The target was a Campylobacter toxin of the YafQ family, from a type II toxin-antitoxin system, possibly represented by just one domain: MSREILFTKSYKKDIKKYKNKPEILKEINEVINKLARDEVLEPRFFDHQLKGNESEFRECHIKPDLLLKYKKNDVLFILIAVRLGLHSQIF

The starting design was an 89-residue minibinder: DEEEDLLYWIIQAILIAADEVYDDDDEDTDSLVRIRVTEDNILTVIIRHRVGRVVSKKVVRFPLEDLLPIAENGSQDALIDVIAEALAQ

Predicted starting complex, target first:
Amino acid sequence: MSREILFTKSYKKDIKKYKNKPEILKEINEVINKLARDEVLEPRFFDHQLKGNESEFRECHIKPDLLLKYKKNDVLFILIAVRLGLHSQIF
Amino acid sequence: DEEEDLLYWIIQAILIAADEVYDDDDEDTDSLVRIRVTEDNILTVIIRHRVGRVVSKKVVRFPLEDLLPIAENGSQDALIDVIAEALAQ
């Protein structure tokens, strides 16, 4: 059973920089699909809860320098893809 | 696998097309894109677009069999154009 995926305004703008980059897009989608299926991410993804006022969100490393910020809502059974990009650009 | 690879192109094309059709650069605007694929291989795109207090909702359905050939044979731009045209109607 897979969660529906909700993409935010910020994510929509973030993903545009990867237009025509199929290898990176494939890696992004593989992680998002794993999260939507509630699969446990391998340790190399460094999946963790964010701190402070962002503690409702989680972050994982699709690649060492490429981060996905996301949230799961279990009542609605959705995965929210919030932001995507390089550490210096979004965090 | 080839079908999974094409799905990532289709998903990104949907997001780019939505950004072209629904201008939401202002602080008083927002757009959320929800994507669902059902057992009948229908890709459903649900867009909620807010301008101030006004919320609109657009639902567009694409049989995957209509999109996969475009994703397979064309540039991502061709795919974006087809999706944007459907969203704008």

The site combined a target strand carrying E4, I5, L6 and F7 with a helical face rich in lysines, including K9, K12, K13 and K16. The binder paired its first strand with the target's, laid its first helix against target F7, I15 and N29, and turned several aspartates toward the lysines. All structures and binding effects described here were computed, and none was tested by experiment.

## Design 1: Q76F

Q76F, in the binder's third helix, was expected to give a much stronger binder. The glutamine had hydrogen-bonded to the backbone of target N20, whereas the phenylalanine packed against target L25. Covering that leucine with a nonpolar ring probably outweighed the lost bond. Binder Y8 also gained contact with target I5 and I32, while binder D5 lost its salt bridge to target K26. This became the working design.

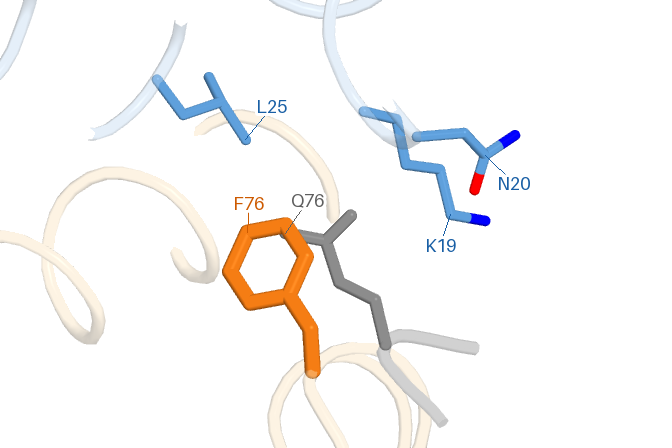
Q76F near target K19, N20 and L25, with the old side chain gray, the new one orange and target residues blue. The close-ups each come from a single predicted structure, whose polar contacts are dashed; the text follows the consensus of the predictions, so the two can differ.

## Design 2: Y8M

The change Y8M, in the first helix, was predicted to be harmful and was not kept. Tyrosine had touched target I5, N29, I32 and N33, but methionine reached only N29 and I32. In these surroundings, the slimmer side chain apparently covered the patch less well.

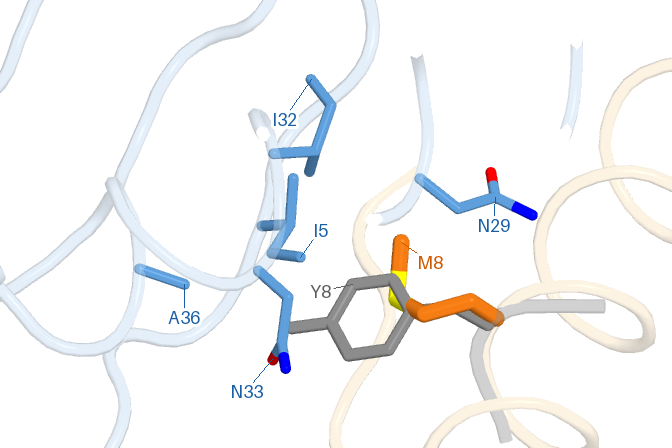
Y8M beside target I5, N29, I32, N33 and A36.

## Design 3: I11L and D19Y

Together, the first-helix changes I11L and D19Y were expected to make a far weaker binder. Previously, I11 had rested on target F7, and D19 had formed salt bridges with target K12, K13 and K16. The variant could not be placed reliably on the target, so its contacts offered no explanation. Both changes were dropped.

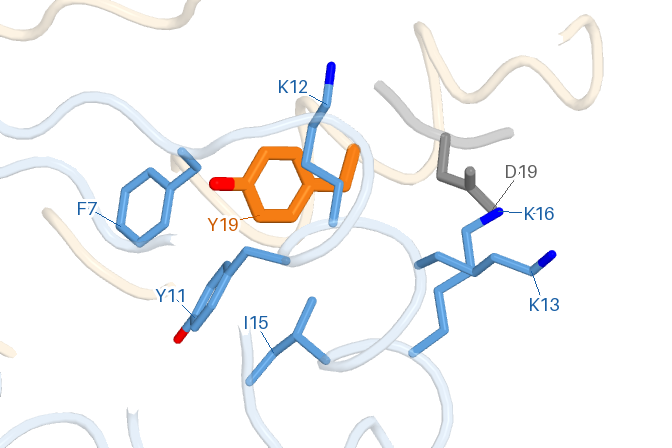
D19Y with target F7, Y11, K12, K13, I15 and K16.

## Design 4: R36K

On the binder's first strand, R36K was predicted to be harmless, though no improvement. Lysine still lay against target E4 but lacked the arginine's salt bridge, suggesting that this particular bridge was dispensable. The working design kept R36.

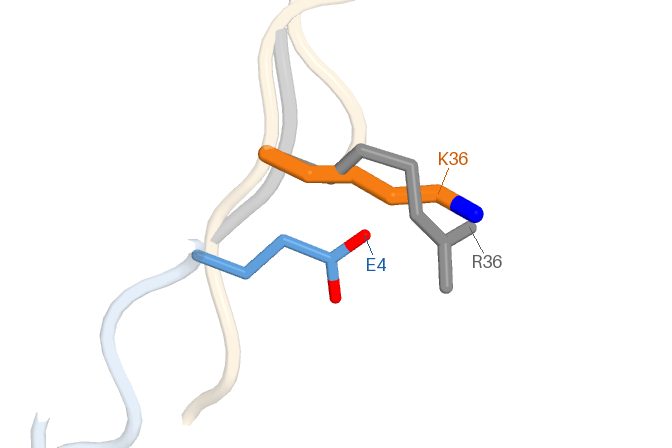
R36K next to target E4.

## Design 5: F76Y

A weaker binder was expected from F76Y. Either ring packed against target L25, but with tyrosine, binder Q12 lost contact with target N29 and binder D5 came near the like charge of target E30. The added hydroxyl may have shifted the fit without finding a partner. F76 stayed.

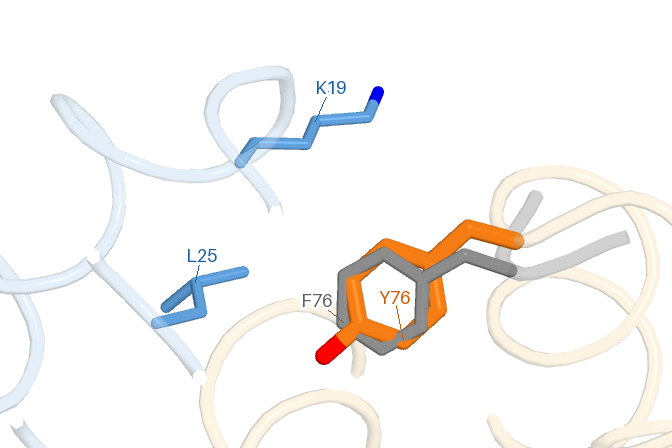
F76Y near target K19 and L25.

## Design 6: S31N

S31N, in the first strand, was predicted to be very harmful and was discarded. The serine's backbone had hydrogen-bonded to the backbone of target K9, while asparagine only grazed target F7, K9 and K12. The larger side chain probably kept the two backbones from approaching closely.

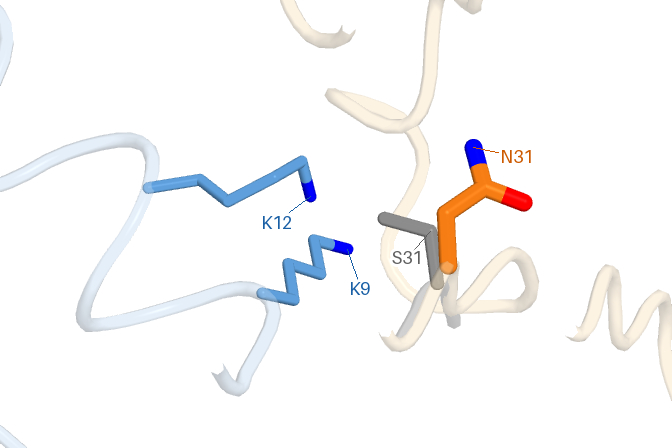
S31N beside target K9 and K12.

## Design 7: I80V

Shortening a third-helix side chain with I80V was expected to yield a weaker binder. Isoleucine had only brushed target K19, and valine made no lasting contact. Binder F76 also lost its packing on target L25, so the cost may have been indirect. I80 was retained.

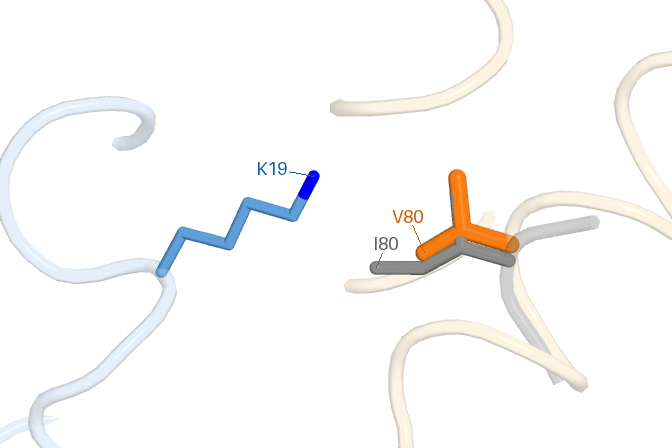
I80V near target K19.

## Design 8: E20D

E20D, in the first helix, was predicted to be helpful. Glutamate had formed a salt bridge with target K19, and the shorter aspartate paired with target K16 instead. With the charge unchanged, the gain plausibly came from its placement among the lysines. E20D joined Q76F in the working design.

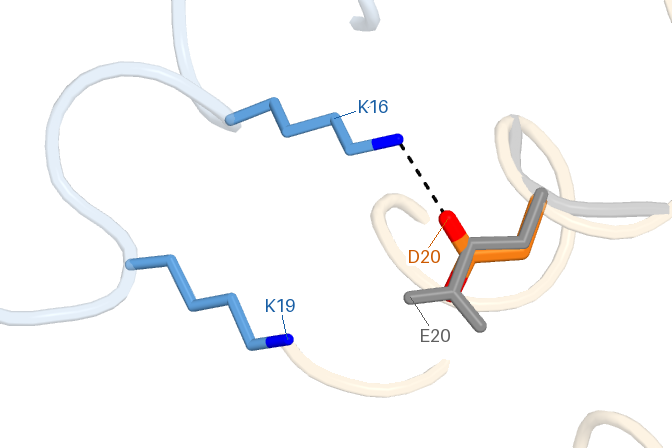
E20D with target K16 and K19.

## Design 9: R34A and R36K

Combining R34A with R36K in the first strand was expected to produce a much weaker binder. Both arginines had formed salt bridges with target E4. Now A34 touched target L6, and K36 had no stable partner. Since R36K alone had been tolerated, leaving E4 without any salt bridge was a likely cause, although R34A was never examined separately. Neither change was kept.

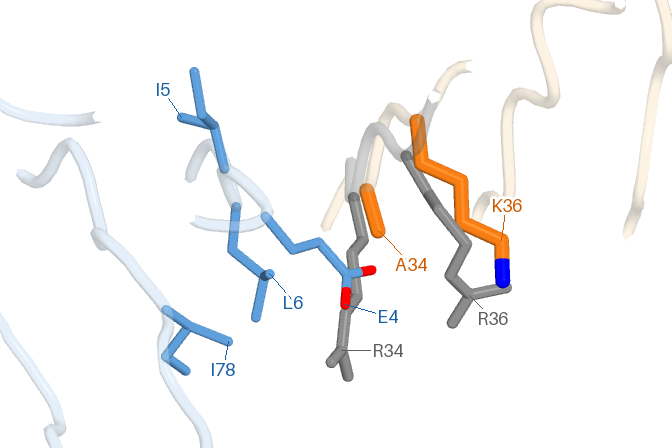
R34A and R36K beside target E4, I5, L6 and I78.

## Design 10: D19Y

On its own, D19Y was predicted to be very harmful. Tyrosine packed against target K9, K12, K13 and K16, but could not replace the aspartate's salt bridges to K12, K13 and K16. Binder Y8 also lost contact with target I5 and I32. This cluster of positive charge appeared to need an acid more than a large ring, and D19 remained.

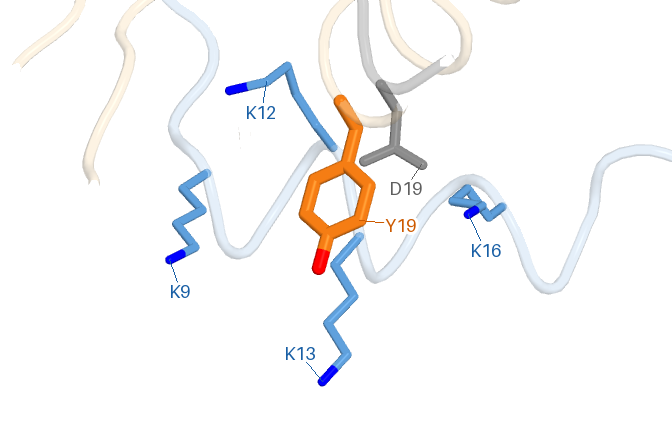
D19Y among target K9, K12, K13 and K16.

## Design 11: R36K

Repeated with E20D in place, R36K was predicted to leave binding essentially unchanged. As in design 4, contact with target E4 survived while the salt bridge disappeared, and binder R34 was presumably enough to pair with that glutamate. The change was not adopted.

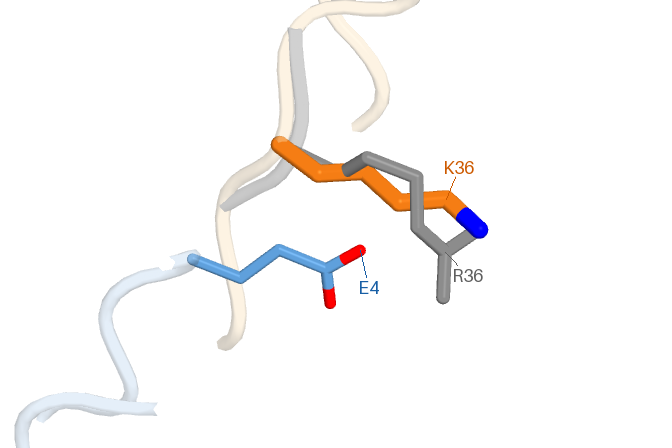
R36K alongside target E4.

## Design 12: Y8M and D19H

The pair Y8M and D19H was expected to give a weaker binder. Of the tyrosine's partners, M8 retained only target N29. The largely uncharged H19 touched target K12 and K13 without forming salt bridges, and binder D24 lost its bridge to K12. Either change could have contributed, and both were set aside.

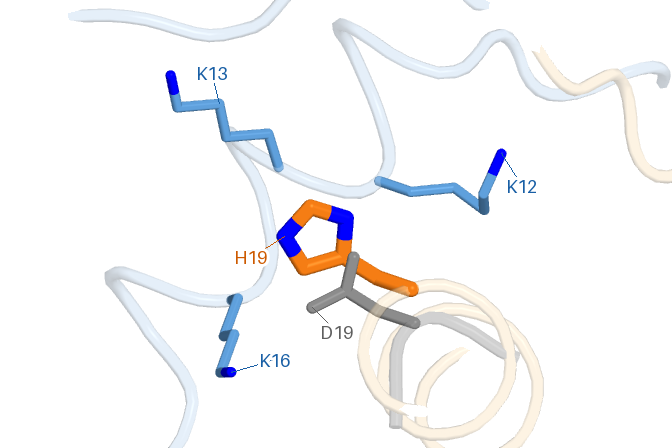
D19H near target K12, K13 and K16.

## Design 13: D5Q

Early in the first helix, D5Q was predicted to be harmful. The aspartate had no persistent contact in the working design, and glutamine merely skimmed target K26, N29 and E30. Binder W9 lost its packing on K26, but the contacts did not clearly explain the result. D5 was kept.

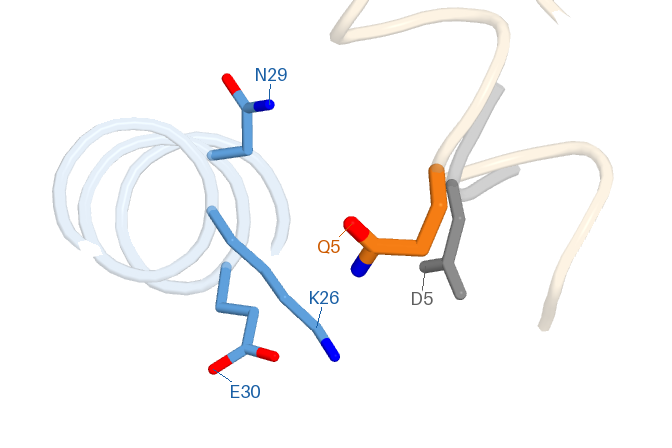
D5Q with target K26, N29 and E30.

## Design 14: Y8M and L15A

A stronger binder was expected when Y8M was combined with L15A, also in the first helix. Leucine had packed against target F7, Y11 and I15, whereas alanine touched only F7. M8 contacted target N29, I32 and N33, and binder I11 reached target I5, which Y8 had formerly covered. Binder Q12 gained a hydrogen bond to target Y11, although binder D19 lost its bridge to target K12.

The smaller residue at position 15 may have let the helix settle into a fit that suited methionine, which had fared poorly alone. L15A was never tried by itself, so the credit belonged to the pair. Both entered the working design.

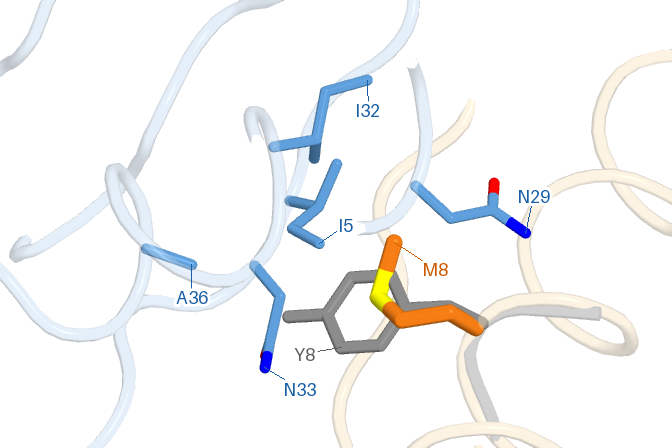
Y8M against target I5, N29, I32, N33 and A36.

## Design 15: I80V

In this new background, I80V was predicted to be harmless but brought no gain. Isoleucine had packed on target K19, while valine scarcely reached it. Unlike in design 7, binder F76 lost no contact, which supported an indirect cause for the earlier penalty. The working design retained I80.

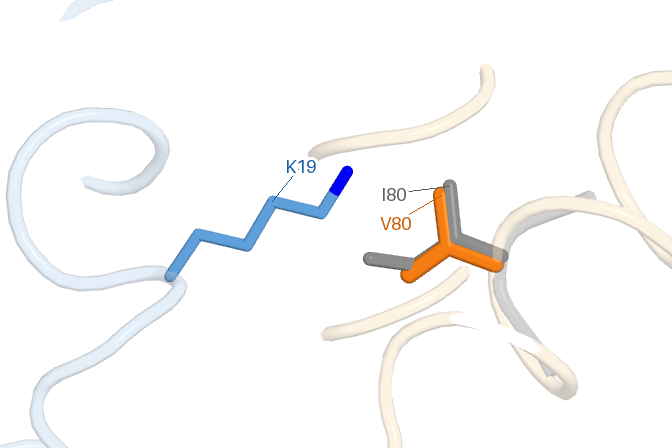
I80V beside target K19.

## Design 16: L32F and I35Y

The first-strand changes L32F and I35Y were expected to make a far weaker binder. F32 touched target L6 and T8, just as leucine had. Y35 packed on target I5 but lost the isoleucine's backbone hydrogen bond to I5 and its contact with target F7. Added bulk probably disturbed the strand pairing, though neither change was isolated. Both were discarded.

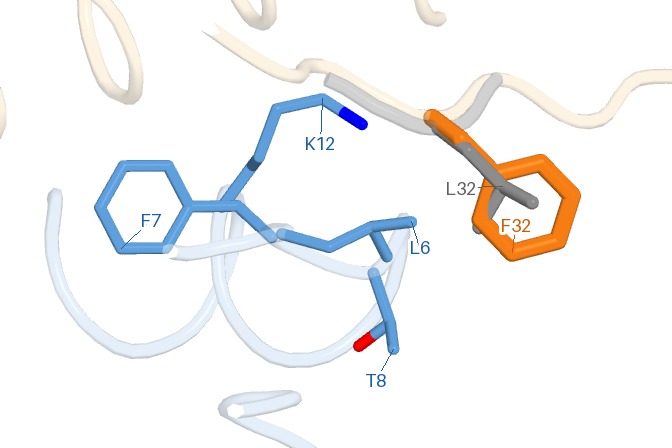
L32F with target L6, F7, T8 and K12.

## Design 17: T29S

T29S, also in the first strand, was predicted to be neutral. Serine preserved the hydrogen bond from the binder's backbone to target K9 but lost the one made by the threonine side chain, which apparently mattered little. T29 stayed.

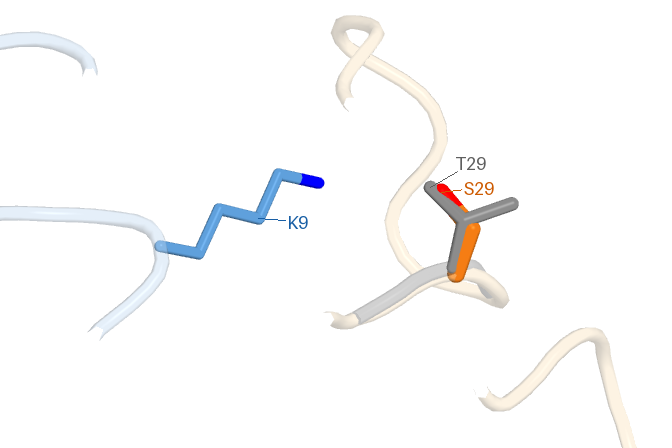
T29S next to target K9.

## The final design

Design 14 was the best overall. Carrying Y8M, L15A, E20D and Q76F, it had a confidently modeled interface and was expected to be a much stronger binder than the starting design.

Its sequence was: DEEEDLLMWIIQAIAIAADDVYDDDDEDTDSLVRIRVTEDNILTVIIRHRVGRVVSKKVVRFPLEDLLPIAENGSFDALIDVIAEALAQ

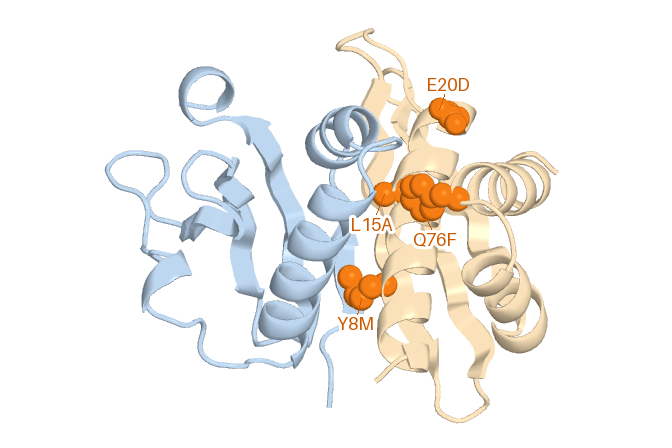
The final complex, with the target pale blue, the binder pale orange and side chains that differ from the start shown as orange spheres.

## What the target wanted

The predictions favored a binder strand paired closely with the target's, with binder S31, V33 and I35 bonding to the backbone of target K9, F7 and I5. A small side chain suited position 31, and aliphatic residues at 32 and 35 fared better than two aromatic ones. Target E4 appeared to need an arginine partner, and R34 sufficed when position 36 was lysine.

Facing target K12, K13 and K16, the models favored acids, particularly aspartates at binder positions 19 and 20. For nonpolar packing, they preferred phenylalanine at 76 against target L25, with isoleucine at 80 the safer neighbor. In the first helix, they favored methionine at 8 together with alanine at 15, facing target I32 and F7 respectively.

The changes to avoid, by these predictions, were removing the charge at 19 or 5, adding a hydroxyl to the ring at 76, crowding the paired strand, replacing both of its arginines that faced E4, and introducing M8 while L15 remained.